Designing an antibody against an Okeania calcium-binding protein

How does an antibody grip a surface where acidic and amide side chains lie among exposed hydrophobic ones? Polar groups give up water when buried and need new partners, while nonpolar groups need a close fit. That is the problem at this site on a calcium-binding protein from an unclassified Okeania.

Target sequence: MIGTGNAVGNFNASTDQTGVENWEESSEDEEIIGTNQNDTLIGNEGNDQITGRQGNDLLIGVNPDSNTPGRGEVDDIWGNRGTDIFVLGDEDVVYYDDGQTNTTGAEDLAVIYDFEPNRDRIQLHGNADDYQLQLSENQQHTQIFSIANQNQPELIALVQNHTELVLNSDQFNFV

Starting antibody Fv: VH: QVQLLQSGAELVRPGSSVKISCKASGYISAFNIMHWVKQRPGQGLEWIGQIRPVKGGKHYNGNFRDKATLTADKSSSTAYMHLSSLTSEDSAVYFCARDNVWELEDIYWGQGTLVTVSA VL: DIQMTQSPASLSVSVGETVTITCRASENIYNSLIWYQQKQGKSPQLLVYAASRLADGVPSRFSGSGSGTQYSLKINSLQSEDFGSYYCQHRYSSTPTFGAGTKLEIK

This is the structural model for those sequences.
């Protein structure tokens, strides 16, 4: 289903189809709330709190037009109901990759709270061999690392409360 | 290990505002979240909202978006909650609580701040 | 928002009895559930996290269980210090709501 709608935070929601406005007035640390339709929610720069609500949503915490999407950001993302896509990369680049060896991605990542394994998808740049899934130390969450530089794994996301994710599964879309 | 020290009790008039502080001892990281919770006398717990003190991201329970404003000062490890347009319904104990998105057992509560709104 | 239906609202019980408190979530919360104990005039204290894991220092007479939408806190052989209020909370959706609470009183 084609949905329209963008986040509502400290200012009005974007629409990009019939009556849905695009929120381009940037406030760096925003709460962005979708509609009950299929939305594309874009957090842009800043440490955003993104809630998709109902509908099949495309959830993008970063500015996808940036040369370094997600660098220095910690975004909190909820899909809620529906079949949602959590976008952690596009055809060109991995998001939340800070390029720094001394941080191991600690300064930037997406935190995905309510992933629904049977419905939702995570979009990643490249292919499965570029990534490694690792349980958190307490065995409760899945960490997603980019491992294109095998000496310098980069933490790009934490998927809370799920320990059974599999890179070569319907849970992941590689682009 | 972590202690959260909240500001003292407030006695205020209807229509005024109040700002409550919550200072964390020790280091806070980008992954820590500070929550705020309301408890009216003899009532249950009601989540108000949260803020990441280091990174600034925040969001609210919809019932509190017009009542509460969350801010933080990273350099002093202090989170703040501003309550506006106070009524008797705002008389409550307000707690801060800190957690960590990795370590669910690392949940620490402040001692609470009593706010009394009295004509 | 996910609603948490906690029952019972109150219990009058004697020391030595076994009690069970339940929370039902309106949708699956994938074990992202916390139980707190609150003594009168005090802050809540963590008892159980991740639905079934006991926090450090919590007596083994407490246990959490459940999955999906149904969760329970059980207190075996209740002690005098166990009286007070108990709350569940989910940490799954963007509004981490509490159950309405259960007041545990001396019979």
């Amino acid at each position: 289903m084609i949905g329209t709608g963008n986040a509502v935070g400290n200012f009005n929601a974007s629409t990009d189809q019939t009556g849905v406005e695009n929120w381009e007035e940037s406030s760096e640390d925003e709460e962005i709330i979708g509609t009950n339709q299929n939305d594309t929610l874009i957090g842009n720069e800043g440490n955003d709190q993104i809630t998709g609500r109902q509908g099949n949503d495309l959830l993008i915490g970063v500015n996808p037009d940036s040369n370094t999407p997600g660098r220095g950001e910690v975004d909190d993302i909820w899909g809620n109901r529906g079949t949602d896509i959590f976008v952690l990369g596009d055809e060109d680049v991995v998001y939340y990759d800070d390029g720094q060896t001394n941080t191991t991605g600690a300064e930037d990542l997406a935190v995905i709270y309510d992933f629904e394994p049977n419905r939702d998808r995570i979009q990643l740049h490249g292919n499965a061999d570029d990534y490694q899934l690792q349980l958190s130390e307490n065995q409760q969450h899945t960490q997603i690392f980019s491992i294109a530089n095998q000496n310098q794994p980069e933490l790009i996301a934490l998927v809370q409360n799920h320990t059974e994710l599999v890179l070569n599964s319907d849970q992941f879309n590689f682009v | 290990q972590v202690q959260l020290l909240q500001s003292g009790a407030e006695l205020v008039r209807p229509g005024s505002s109040v700002k409550i502080s919550c200072k964390a001892s020790g280091y806070i990281s980008a992954f820590n979240i500070m929550h705020w919770v309301k408890q009216r006398p003899g009532q249950g717990l009601e989540w108000i909202g949260q803020i990441r003190p280091v990174k600034g991201g925040k969001h609210y329970n919809g019932n509190f978006r017009d009542k509460a404003t969350l801010t933080a000062d990273k350099s002093s490890s202090t989170a703040y909650m501003h309550l506006s347009s106070l009524t008797s319904e705002d008389s409550a104990v307000y707690f801060c609580a800190r957690d960590n998105v990795w370590e669910l057992e690392d949940i620490y509560w402040g001692q609470g701040t009593l706010v009394t709104v009295s004509a | 928002d996910i609603q948490m239906t906690q029952s019972p609202a109150s219990l009058s019980v004697s020391v030595g009895e076994t009690v069970t408190i339940t929370c039902r979530a309106s949708e699956n919360i994938y074990n992202s559930l916390i139980w707190y104990q609150q003594k009168q005039g005090k802050s809540p204290q963590l008892l159980v996290y991740a639905a079934s894991r006991l926090a450090d220092g919590v007596p083994s007479r407490f246990s959490g269980s459940g999955s999906g939408t149904q969760y329970s806190l059980k207190i075996n052989s209740l002690q005098s210090e166990d009286f007070g209020s108990y709350y569940c909370q989910h940490r799954y959706s963007s509004t981490p709501t509490f159950g309405a609470g259960t007041k545990l009183e001396i019979k």

All structures and outcomes here are computed predictions, not measurements, and real binding may differ. HC and LC mark the antibody's heavy and light chains, each numbered sequentially, and residues without a chain label belong to the target.

What is the verdict on R to F at HC position 52, in CDR-H2? Strongly unfavourable; predicted binding drops far below that of the starting design. HC R52 forms a salt bridge with D76 and rests against V74, whereas the mutant cannot be placed reliably on the target. Phenylalanine cannot pair with a carboxylate, which probably explains the loss.

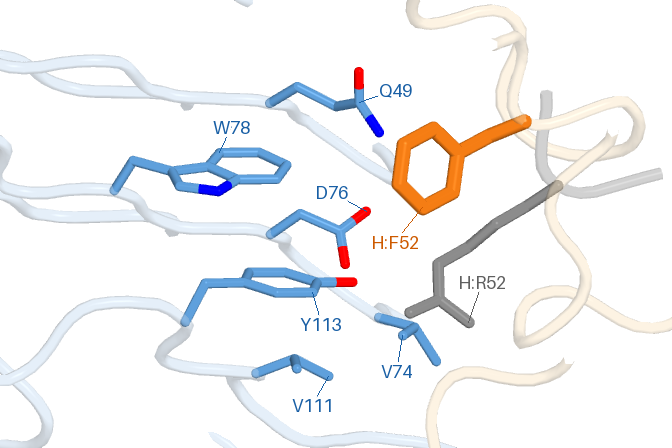
R to F at HC position 52, with the old side chain gray, the new one orange, and target residues including V74 and D76 blue. Here and below, any dashes link polar atoms that lie close in one sampled model; some don't hold up in repeat predictions, and the text doesn't count them.

Suppose S to D at LC position 94, in CDR-L3, is present: is the antibody a poorer binder? No, it is predicted to be a better one. Serine only leans on W78, while aspartate keeps that contact and also touches and hydrogen-bonds to T51. The added bond plausibly helps, though heavy-chain contacts change too. This mutant becomes the best design so far.

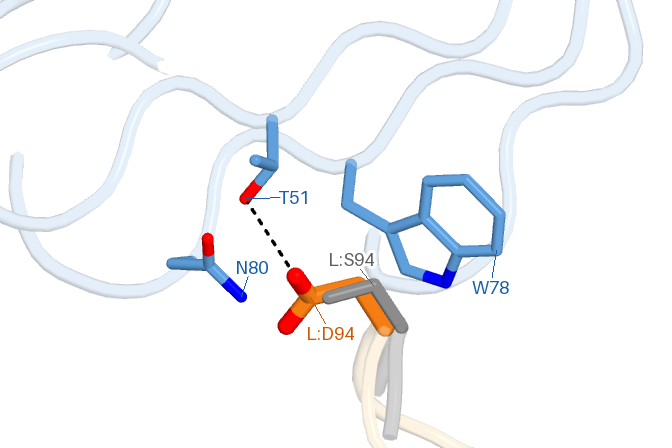
S to D at LC position 94, beside target T51, W78 and N80.

What is W to Q at HC position 102, in CDR-H3, likely to do to binding? Likely nothing. Tryptophan lies against L155 and L158, its backbone bonded to N138 and H141. Glutamine only grazes this area, and the antibody shifts. The contacts do not explain why this costs so little, and the edit is not kept.

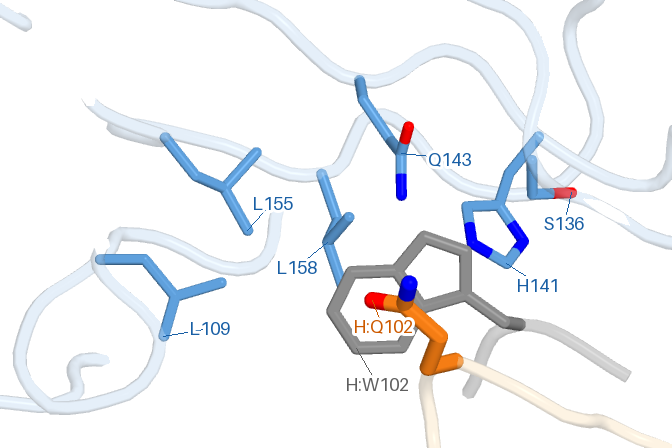
W to Q at HC position 102, near target H141, L155 and L158.

How does Y to H at LC position 92, in CDR-L3, change affinity? It is expected to stay about level. Histidine still touches D114 but lacks tyrosine's hydrogen bonds to E116 and the D114 backbone. Those bonds seem dispensable, or a new contact between HC L104 and H141 may compensate. Tyrosine stays.

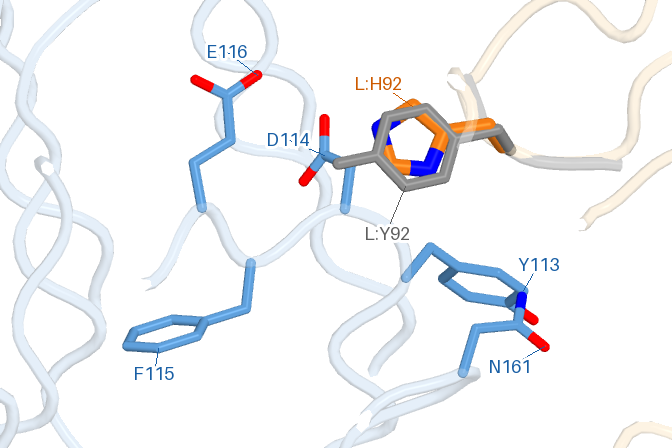
Y to H at LC position 92, beside target D114, F115 and E116.

Does a mutant with R to S at HC position 52, Y to L at LC 30, S to M at LC 93 and D to M at LC 94 bind more tightly than the best design so far? No, it is predicted to bind far less tightly. No dependable complex emerges. The old residues supply the D76 salt bridge and hydrogen bonds to E116, W78 and T51. Losing the arginine is a likely contributor, but these edits cannot be separated.

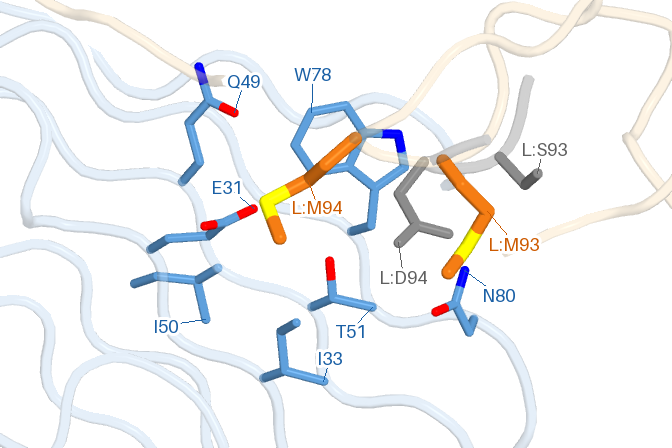
S to M at LC position 93 and D to M at LC 94, near target T51, W78 and N80.

Does binding improve with H to T at HC position 59, Y to H at LC 30, R to Y at LC 53 and D to V at LC 94? No, predicted binding stays about the same. In a shifted pose, threonine in CDR-H2 keeps the contacts with E31 and Q49, and histidine in CDR-L1 keeps the bond to E116. Tyrosine in CDR-L2 trades a hydrogen bond to N138 for packing, while valine holds W78 but loses T51. Gains and losses may cancel, and none of the edits is kept.

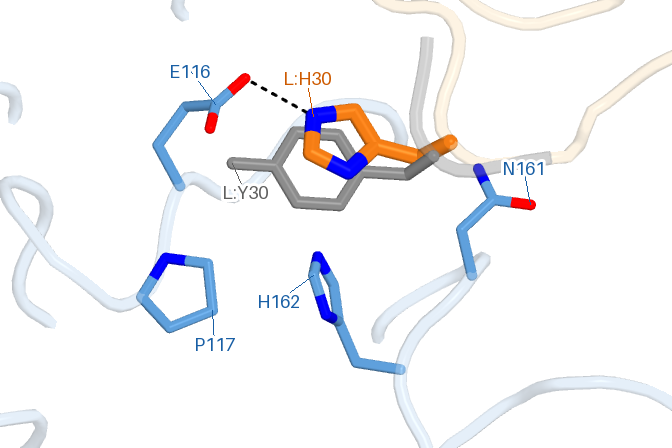
Y to H at LC position 30, near target E116, P117 and H162.

What verdict does R to N at HC position 52 get? Very unfavourable; computed binding falls sharply. The mutant has no reliable placement. Asparagine is polar but short and neutral, so polarity alone apparently cannot replace arginine's reach and charge opposite D76.

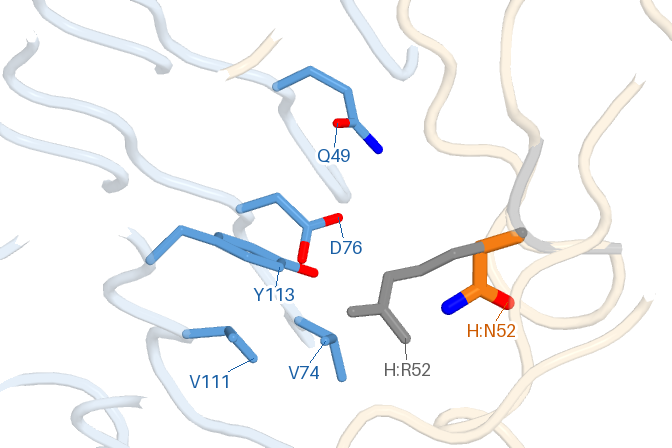
R to N at HC position 52, near target V74 and D76.

Suppose the antibody carries A to N at HC position 30, K to F at HC 55, S to V at LC 93 and D to T at LC 94: is it a poorer binder? Yes, a much poorer one in the prediction. Beforehand, HC K55 in CDR-H2 hydrogen-bonds to N47 and G72, and LC D94 to T51. Afterwards the binding arrangement is uncertain. A rigid ring or branched side chains might fit badly, but no single edit can be blamed.

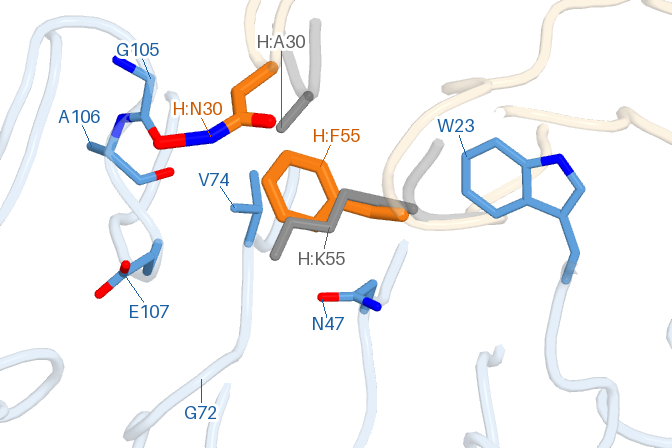
K to F at HC position 55 and A to N at HC 30, near target N47, V74 and E107.

What are F to M at HC position 31, R to S at HC 52, H to T at HC 59 and Y to K at LC 92 likely to do to binding? Likely diminish it. The antibody shifts, and serine makes no lasting contact. Methionine in CDR-H1 touches V74 instead of E107 and L109, and threonine bonds to Q49 instead of E31. LC K92 forms salt bridges with D114 and E116, while HC K55 takes over D76. These pairings may soften the loss of arginine, but the mutant is dropped.

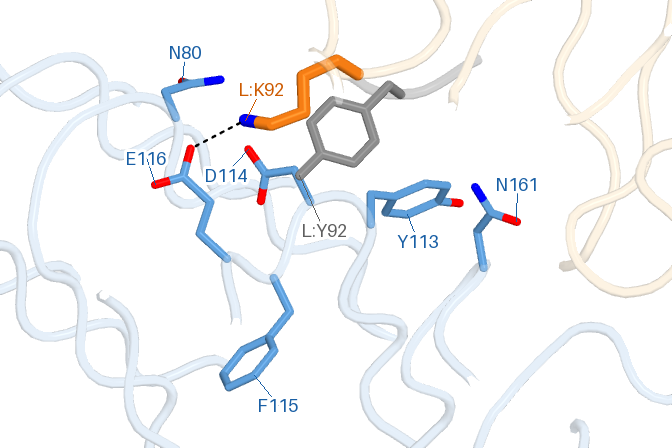
Y to K at LC position 92, beside target D114 and E116.

How do A to K at HC position 30, K to L at HC 55, E to Q at HC 103 and Y to W at LC 92 change affinity? They are predicted to raise it. In CDR-H1, lysine reaches the backbones of A106 and E107, where alanine only brushes E107. Leucine keeps the packing against N47 and V74 without the old hydrogen bonds. Glutamine in CDR-H3 loses a bond to N138 but removes a negative charge near E137, probably easing repulsion. Tryptophan exchanges tyrosine's hydrogen bonds for broader contact with D114, F115 and N161. The credit belongs to the group, and all four edits join LC D94 in the best design so far.

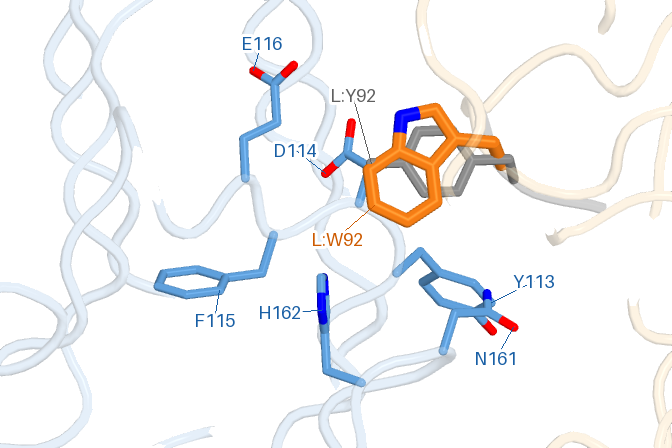
Y to W at LC position 92, near target D114, F115 and N161.

Does a mutant with L to R at HC position 55, W to V at HC 102, E to Y at HC 105 and Y to L at LC 30 bind more tightly than that design? No, it is expected to bind much more weakly. No trustworthy complex is found. Smaller residues replace the rings resting on L155 and L158 and on P117 and H162, and the glutamate bonded to N138 is gone. Lost packing may matter, but the cause is unresolved.

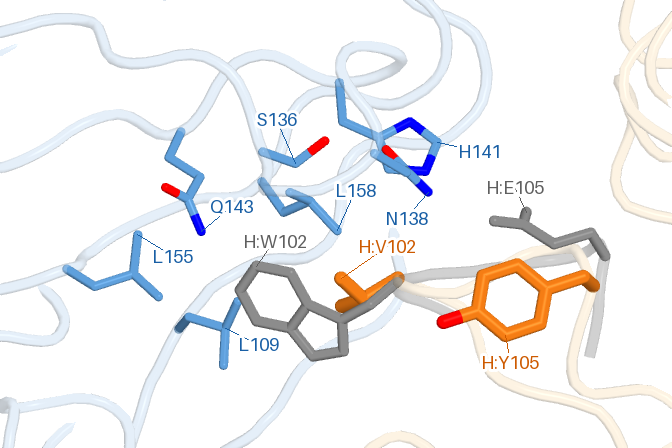
W to V at HC position 102 and E to Y at HC 105, near target N138, L155 and L158.

Is binding better with V to I at HC position 101, Y to A at LC 30, S to Y at LC 32 and D to Y at LC 94? No, modelled binding is far worse. Isoleucine adds V111 and H141, LC Y32 reaches Y113, and LC Y94 spreads over E31, I33 and Q49. However, alanine loses touch with E116, P117 and H162, and aspartate's bonds to T51 and N80 disappear. Those losses may outweigh the gains, though the contacts hardly explain so large a drop.

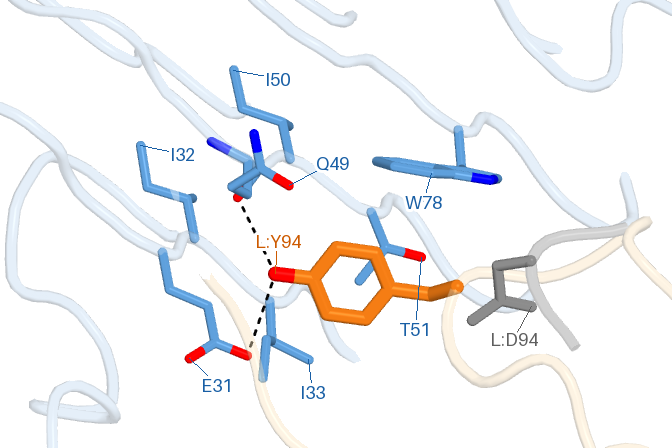
D to Y at LC position 94, near target E31, I33, Q49, T51 and W78.

What is the verdict on I to L at HC position 33, in CDR-H1? Unfavourable; predicted binding goes down. Both side chains only skim Y113, and leucine also brushes Q49. Elsewhere, CDR-H2 gains backbone bonds to Q49 and HC W102 loses contact with Q143. These changes offer no clear explanation, and isoleucine stays.

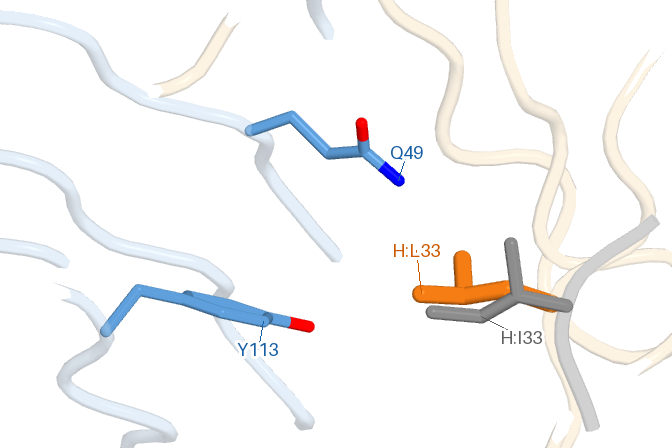
I to L at HC position 33, near target Q49 and Y113.

Suppose Q to E at HC position 50, Y to D at LC 49, R to E at LC 53 and S to Y at LC 93 are present: is the antibody a poorer binder? Yes, it is computed to be far poorer. HC Q50 in CDR-H2 bonds to Q49 and LC R53 to the N138 backbone, while LC S93 and the framework residue LC Y49 make little or no contact. The mutant cannot be positioned with confidence, perhaps because the acidic target repels its added negative charge.

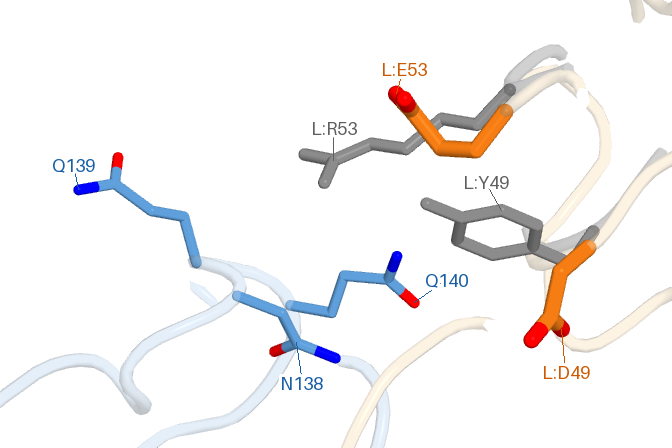
R to E at LC position 53 and Y to D at LC 49, laid onto the earlier design's pose near target N138, Q139 and Q140.

Which design is best overall? It carries S to D at LC position 94, Y to W at LC 92, A to K at HC 30, K to L at HC 55 and E to Q at HC 103. It is predicted to bind far better than the start, with a confidently modelled interface.

Final sequence: VH: QVQLLQSGAELVRPGSSVKISCKASGYISKFNIMHWVKQRPGQGLEWIGQIRPVLGGKHYNGNFRDKATLTADKSSSTAYMHLSSLTSEDSAVYFCARDNVWQLEDIYWGQGTLVTVSA VL: DIQMTQSPASLSVSVGETVTITCRASENIYNSLIWYQQKQGKSPQLLVYAASRLADGVPSRFSGSGSGTQYSLKINSLQSEDFGSYYCQHRWSDTPTFGAGTKLEIK

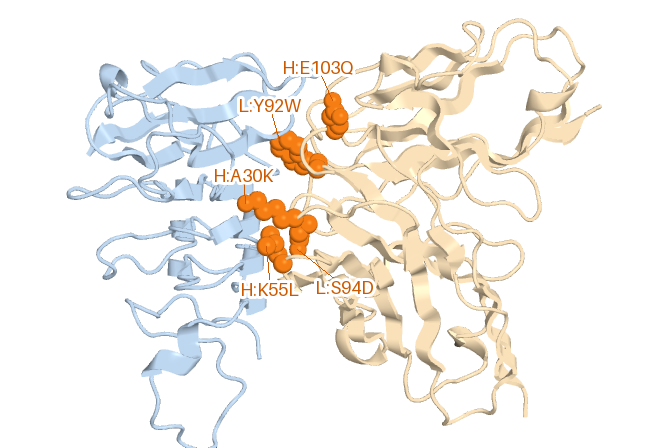
The final complex, with the target pale blue, the antibody pale orange and side chains that differ from the start as orange spheres.

So what does this target want from a binder? The predictions most clearly favour arginine at HC 52 facing D76, aspartate over serine at LC 94 beside T51 and W78, and isoleucine over leucine at HC 33. As a group, they favour a long hydrogen-bond donor at HC 30, an aliphatic side chain at HC 55, a neutral amide at HC 103 and a broad aromatic ring at LC 92. Rings at LC 30 and HC 102 also carry the modelled interface, although glutamine is tolerated at HC 102. The predictions argue against replacing HC R52 and, less certainly, against losing the ring at LC 30 or adding several acidic residues at once.